# Mutating a nanobody against a Dictyoglomus ArsR-family regulator

The starting design is a nanobody that sits on a mostly helical surface of its target, an ArsR-family transcriptional regulator from Dictyoglomus. All structures and changes in binding described here are predictions, not measurements.

Target sequence: MPKKENYTALSDEALQNMSDILKILAHPLRIKLIFILAQNSATVSDLLKILNVRQPNLSQHLTLLKRVKLLKTKREGKSVYYQLSHPEIRDLLESINEITKEIQR

Starting design: EVQLVESGGGVVQPGGSLRLSCAASGFNVGFVSVYWYRQAAGIERELIARILSSGKLYYVDSVKGRFTISRDNSENTMYLQMNSLRAEDTGLYYCAADVYDLRIQELVKYWGQGTLVTVSS

Predicted starting complex, target first:
């Protein structure tokens, strides 16, 4: 019987791409944005009401997340809604949160 | 306000079936990770099944093939279908959900009060 394993090789490029995503996730406000936007799409105005941050700061983080394709936008009327592109990212962050709890206890 | 309310527990004979329900309010069950736990007397509460926010399923080995977790987004309810029940399945069953609660801006695991399942002959 042939034995064949399907696997993804971790080339240097794949490792760099993974590292780049992890660096983007390494910010408390961006983590909050991912959890909020995983549960509901939202405009900048909606997010400003939820978060205690100034608009230029929020906009910088949203632009960064959109550039790396972790968020996408959808226009509805005059409003632009942000939403999570990959729900698996919330799962990843939930796992990280569980790990941090285990380390502290 | 986030709430979870379990129902559907009761007394059944070995080999029987029960369907547990968990009605949710204050969040959408389709967009968060949802869980069923059980706690037998004198034992720590254990995770038995979950649906991750992405839709991925997990079952502990002791219930695989017998229990099915599901959710109905239109009723905002999750379910645990329990078949081929055994005496060791006796315990208090809790639903839970990991909700990013916008009011307090925290990721919180919310719990129901539990529903009792007794499997006895």
């Amino acid at each position: 019987m042939p034995k064949k394993e399907n696997y993804t090789a971790l080339s240097d490029e794949a490792l760099q791409n993974m590292s780049d995503i992890l660096k983007i996730l390494a910010h408390p406000l961006r983590i909050k944005l991912i959890f909020i936007l995983a549960q509901n799409s939202a405009t900048v105005s909606d997010l400003l009401k939820i978060l205690n941050v100034r608009q230029p700061n929020l906009s910088q983080h949203l632009t960064l997340l959109k550039r790396v394709k972790l968020l996408k936008t959808k226009r509805e009327g005059k409003s632009v809604y942000y939403q999570l592109s990959h729900p698996e990212i919330r799962d990843l962050l939930e796992s990280i949160n569980e790990i941090t709890k285990e380390i502290q206890r | 306000e986030v709430q979870l309310v379990e129902s559907g527990g009761g007394v059944v004979q070995p080999g029987g079936s029960l369907r547990l329900s968990c009605a949710a309010s204050g969040f959408n069950v389709g967009f968060v990770s949802v869980y069923w736990y059980r706690q037998a007397a004198g034992i720590e509460r254990e995770l038995i099944a979950r649906i991750l926010s992405s839709g991925k399923l997990y079952y502990v080995d002791s219930v695989k093939g017998r229990f099915t977790i599901s959710r109905d987004n239109s009723e905002n309810t999750m379910y645990l279908q329990m078949n081929s029940l055994r005496a060791e399945d006796t315990g208090l069953y809790y639903c839970a959900a990991d909700v990013y609660d916008l009011r307090i801006q925290e990721l919180v695991k919310y719990w129901g009060q539990g529903t009792l399942v007794t499997v006895s002959s």

Numbering is sequential along each chain rather than by an antibody scheme. The binder's CDR1 meets target Q39, R90 and E94, and CDR2 gathers around target D91. CDR3 lays Y100, L102 and L107 over a hydrophobic patch formed by target F35, I36 and I50. Mutations are always in the binder.

## 1. D98N

D98N is predicted to strengthen binding and is carried forward. Binder D98 lies near the negatively charged target E94 and E98. Asparagine keeps the backbone hydrogen bond to target R90 and, being neutral, probably relieves repulsion.

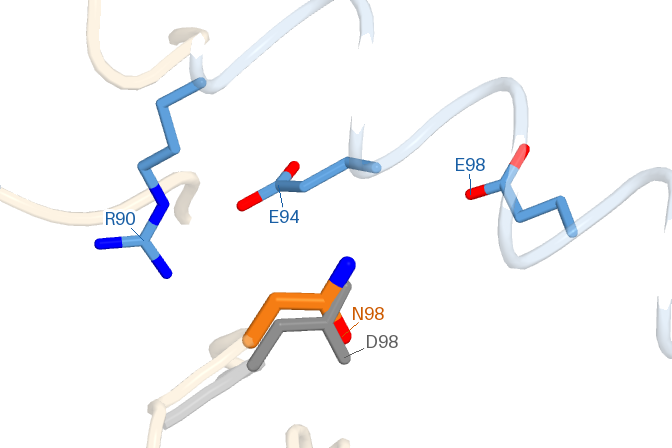
D98N, with the old side chain gray, the new one orange, and target R90, E94 and E98 blue. Throughout, dashed lines are the polar contacts of just the one model drawn; the description keeps to bonds found in a majority of the models.

## 2. Y100N

With Y100N, predicted affinity is far lower than for the best design so far. The tyrosine rests against target F35 and I36, and its backbone hydrogen-bonds to target Q39. The mutant has no reliable placement, plausibly because a small polar group cannot cover that hydrophobic surface.

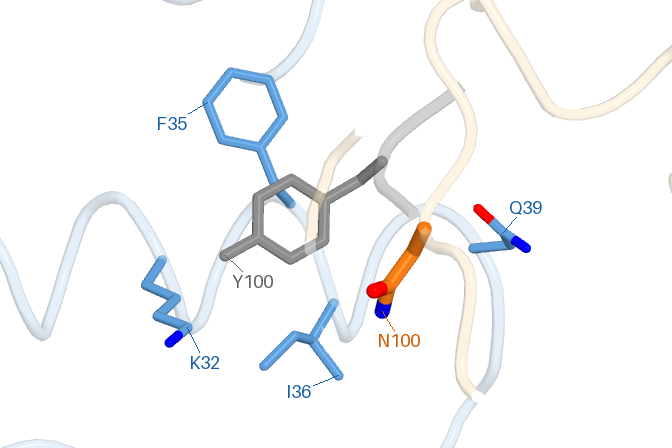
Y100N beside target K32, F35, I36 and Q39.

## 3. S33N

S33N is expected to hurt badly. The serine hydrogen-bonds to target E94. Asparagine can also donate hydrogen bonds, yet no dependable complex emerges, so its geometry may suit the site poorly.

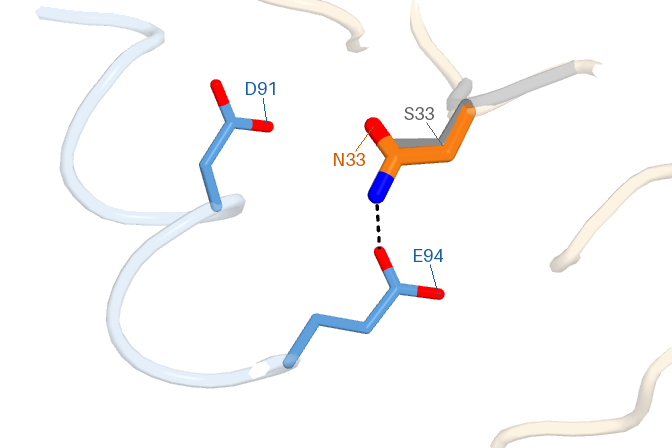
S33N with target D91 and E94.

## 4. S33R and Y100N

Together, S33R and Y100N are predicted to impair binding severely. The serine bonded to target E94 and the ring against target F35 and I36 are both gone, and the binder's position is uncertain. Y100N is very damaging alone, so arginine's effect is unclear.

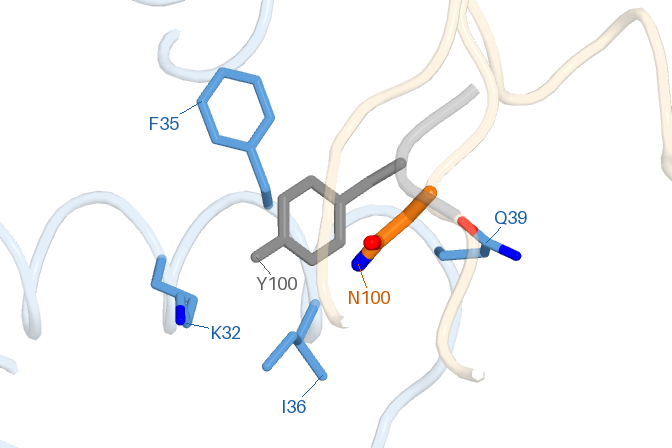
Y100N near target K32, F35, I36 and Q39.

## 5. V32E, S33L and L52K

Predicted affinity is much lower with V32E, S33L and L52K, and the candidate has no settled pose. Glutamate puts a charge where valine contacts target Q39 and R90, leucine cannot reproduce serine's bond to target E94, and lysine replaces the leucine against target D91. Their effects cannot be separated.

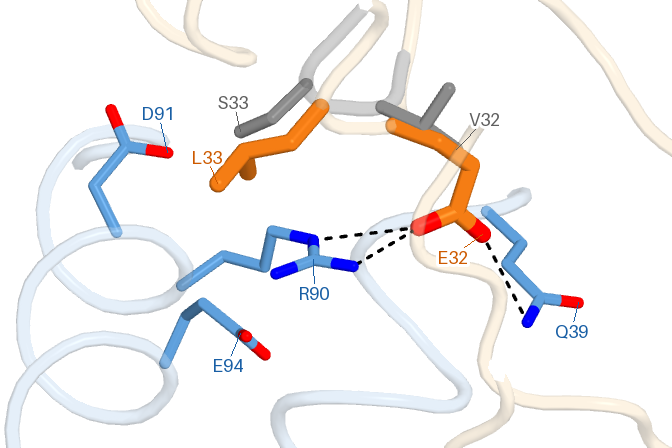
S33L and V32E with target Q39, R90, D91 and E94.

## 6. L52R

L52R is expected to enhance affinity and joins D98N in the best design so far. Like leucine, arginine lies against target D91, but it adds salt bridges to target E94 and E98 and a hydrogen bond to target S95. Complementing this acidic surface apparently outweighs the loss of binder F31's backbone bond to target R90.

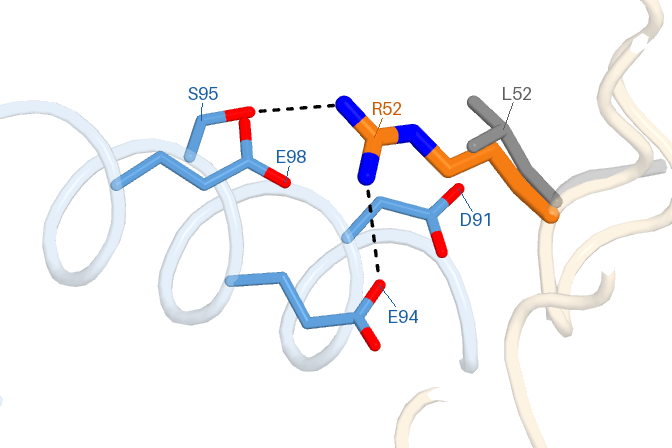
L52R among target D91, E94, S95 and E98.

## 7. V32F, N98R and L107K

Combining V32F, N98R and L107K is predicted to weaken binding greatly. No trustworthy pose is available to explain why. Phenylalanine may crowd target Q39 and R90, arginine may repel that same R90, and lysine may replace leucine poorly against target F35.

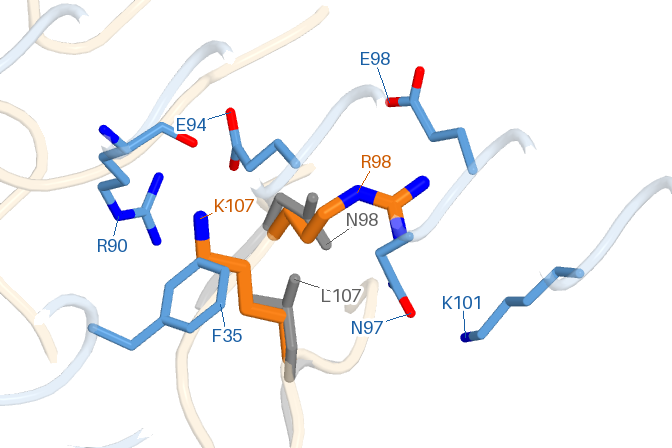
L107K and N98R laid onto the earlier design's pose, near target F35, R90, E94 and E98.

## 8. V99L

V99L is expected to reduce affinity, so valine stays. Both side chains only graze target Q39 and R90, and the contacts do not explain the loss.

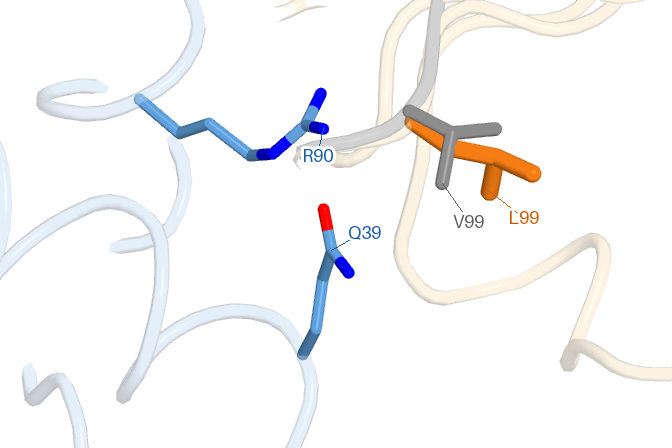
V99L beside target Q39 and R90.

## 9. G30N and S53A

G30N with S53A gives higher predicted affinity, and both are kept. Binder position 30 makes no lasting target contact before or after. Binder S53 hydrogen-bonds to target D91, and alanine does so through its backbone. The hydroxyl seems dispensable, but the source of the gain is unclear.

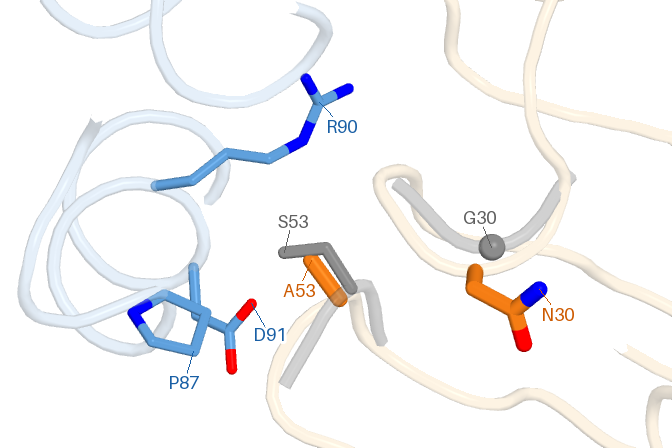
S53A and G30N with target P87, R90 and D91.

## 10. S33D, Y100N and L107F

S33D, Y100N and L107F are expected to reduce affinity sharply, and the binder cannot be placed with confidence. Y100N could account for this alone. Aspartate may also repel target E94, serine's partner, while the effect of phenylalanine beside target F35 is unknown.

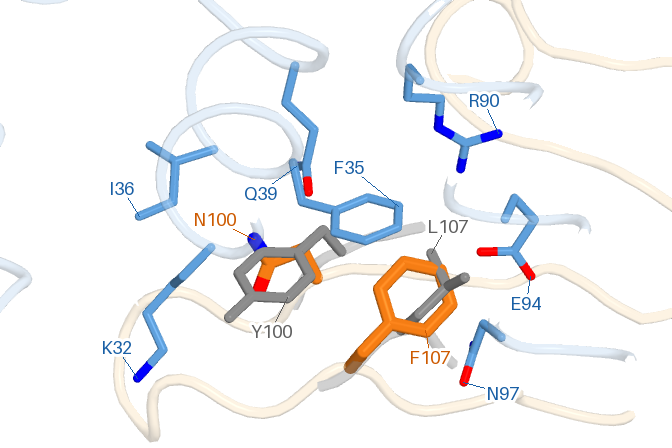
Y100N and L107F near target F35, I36, Q39 and E94.

## 11. S33K

S33K is predicted to weaken binding and is dropped. Lysine trades serine's hydrogen bond for salt bridges to target E94 and E98, and binder L107 gains contact with that E94. However, binder R52 loses its bridges to both glutamates and its bond to target S95. The two positive side chains appear to compete for the same partners.

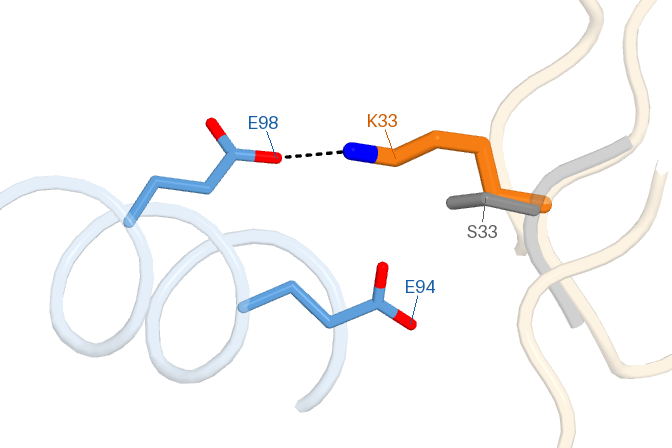
S33K with target E94 and E98.

## 12. A53S and Y100F

A53S plus Y100F leaves predicted affinity about unchanged, and the pair is not adopted. Serine again hydrogen-bonds to target D91. Phenylalanine preserves tyrosine's contacts with target F35, I36 and Q39, suggesting that the ring matters more than its hydroxyl, although the two mutations could offset each other.

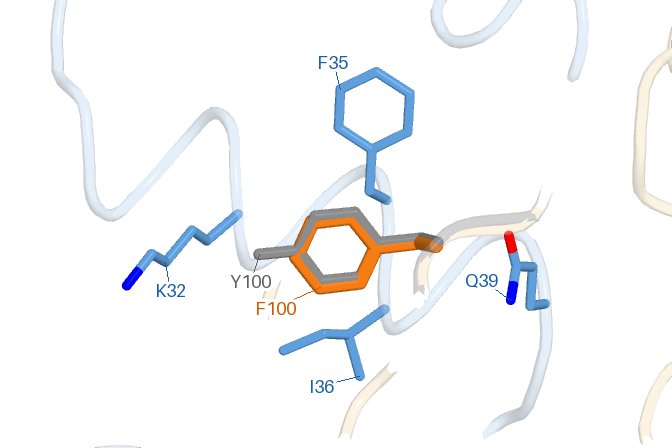
Y100F against target K32, F35, I36 and Q39.

## 13. F31K, S33H and V99S

The candidate carrying F31K, S33H and V99S has far lower predicted affinity. Binder K31 exchanges packing against target Q39 for a backbone bond to target R90, while binder S99 bonds to Q39. Histidine presses against target D91 and E94 without serine's hydrogen bond, and binder L107 also meets E94. As with S33K, binder R52 loses its salt bridges and its bond to target S95, which may outweigh the new contacts.

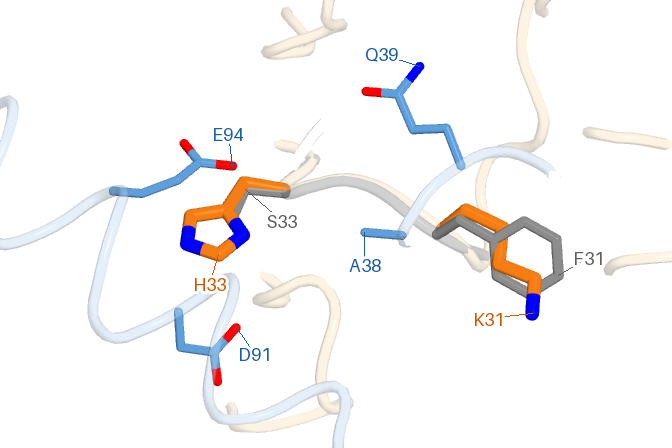
F31K and S33H with target A38, Q39, D91 and E94.

## 14. V32W, S33T and Y100S

V32W, S33T and Y100S are predicted to impair binding heavily, leaving no well-defined complex. Losing the ring against target F35 and I36 is a likely cause. Tryptophan may also crowd target Q39 and R90, and threonine may disturb the bond to target E94.

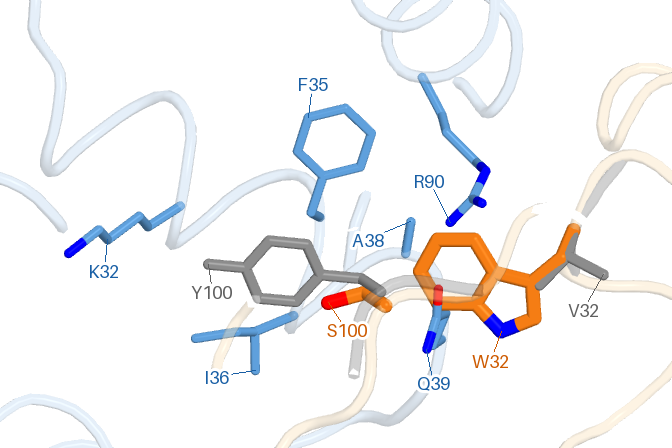
Y100S and V32W laid onto the earlier design's pose, near target F35, I36, Q39 and R90.

## 15. F31R, N98S and Y100F

F31R, N98S and Y100F are predicted to improve binding, and all enter the best design so far. Arginine retains contact with target Q39 and adds a hydrogen bond to the backbone of target A38. Serine keeps the backbone bond to target R90. Phenylalanine holds tyrosine's contacts and, along with binder Q105, now leans against target K32. No single mutation can be credited.

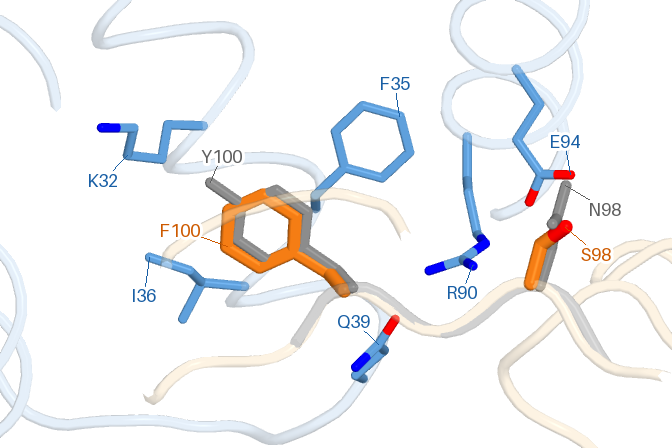
Y100F and N98S with target K32, F35, I36, Q39, R90 and E94.

## 16. R31V

R31V makes little difference to predicted affinity, and arginine stays. Valine still touches target Q39 but lacks the bond to target A38, so that bond probably contributes little.

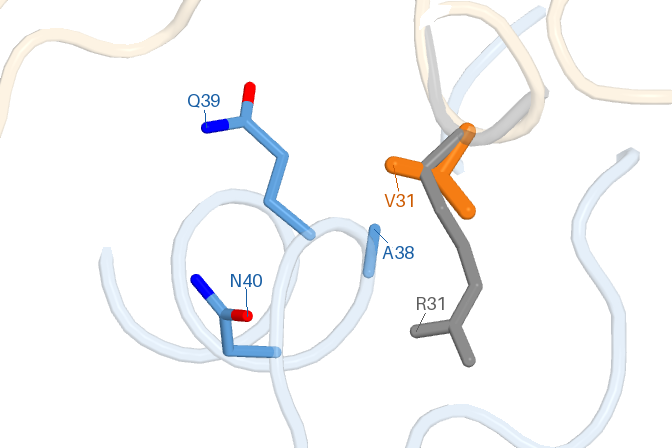
R31V beside target A38, Q39 and N40.

## 17. R31G and R52G

R31G with R52G is expected to hurt and is not kept. Binder position 31 gives up target A38 and Q39 for a backbone bond to target R90. Position 52 loses target E94, S95 and E98 and only brushes D91, while binder Q105 loses its packing against target K32. Binder Y35, R50 and A53 pick up target E94, E98 and R90 respectively, apparently without compensating fully.

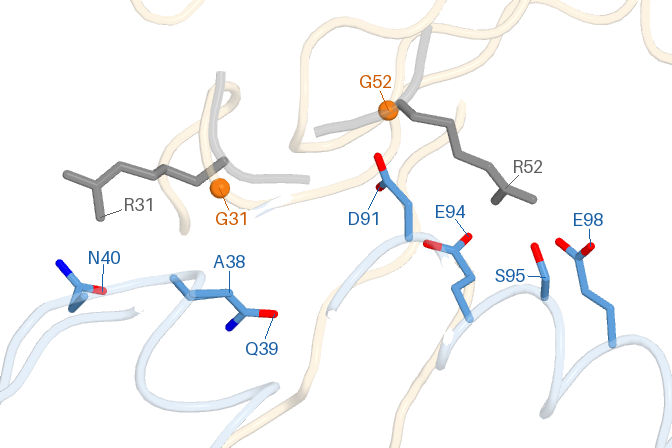
R31G and R52G with target A38, Q39, D91, E94, S95 and E98.

## The final design

Candidate 15 is the best overall, with far higher predicted affinity than the starting design. Relative to the start, it carries G30N, F31R, L52R, S53A, D98S and Y100F, and its interface is modelled with confidence.

Final sequence: EVQLVESGGGVVQPGGSLRLSCAASGFNVNRVSVYWYRQAAGIERELIARIRASGKLYYVDSVKGRFTISRDNSENTMYLQMNSLRAEDTGLYYCAASVFDLRIQELVKYWGQGTLVTVSS

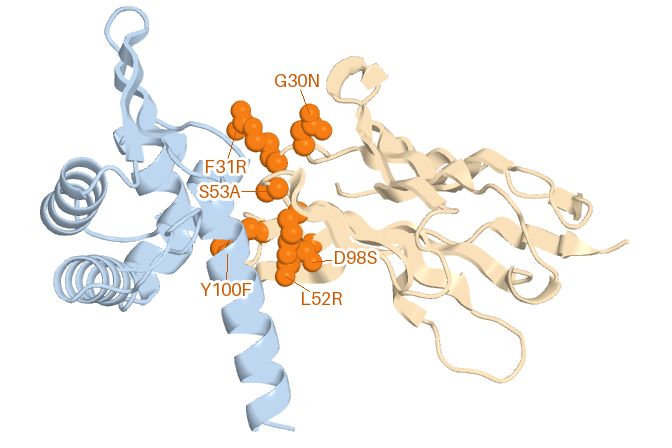
The final complex, with the target pale blue, the binder pale orange and side chains that differ from the start as orange spheres.

## What this target wants from a binder

The predictions favor an aromatic ring at binder position 100 over target F35 and I36, with binder L102 and L107 covering the rest of the hydrophobic patch. Facing the target's acidic D91, E94 and E98, they favor arginine at binder position 52, serine at 33 and a neutral residue at 98. Binder positions 53 and 54 supply hydrogen bonds to target D91, and position 31 accepts arginine or valine against target Q39.

They disfavor a small polar residue at binder position 100, a negative charge at 98 and leucine at 99. Every candidate replacing binder S33 fares worse, though only asparagine and lysine are tested alone. Added positive charge looks useful when it finds free partners, and costly when it displaces existing salt bridges.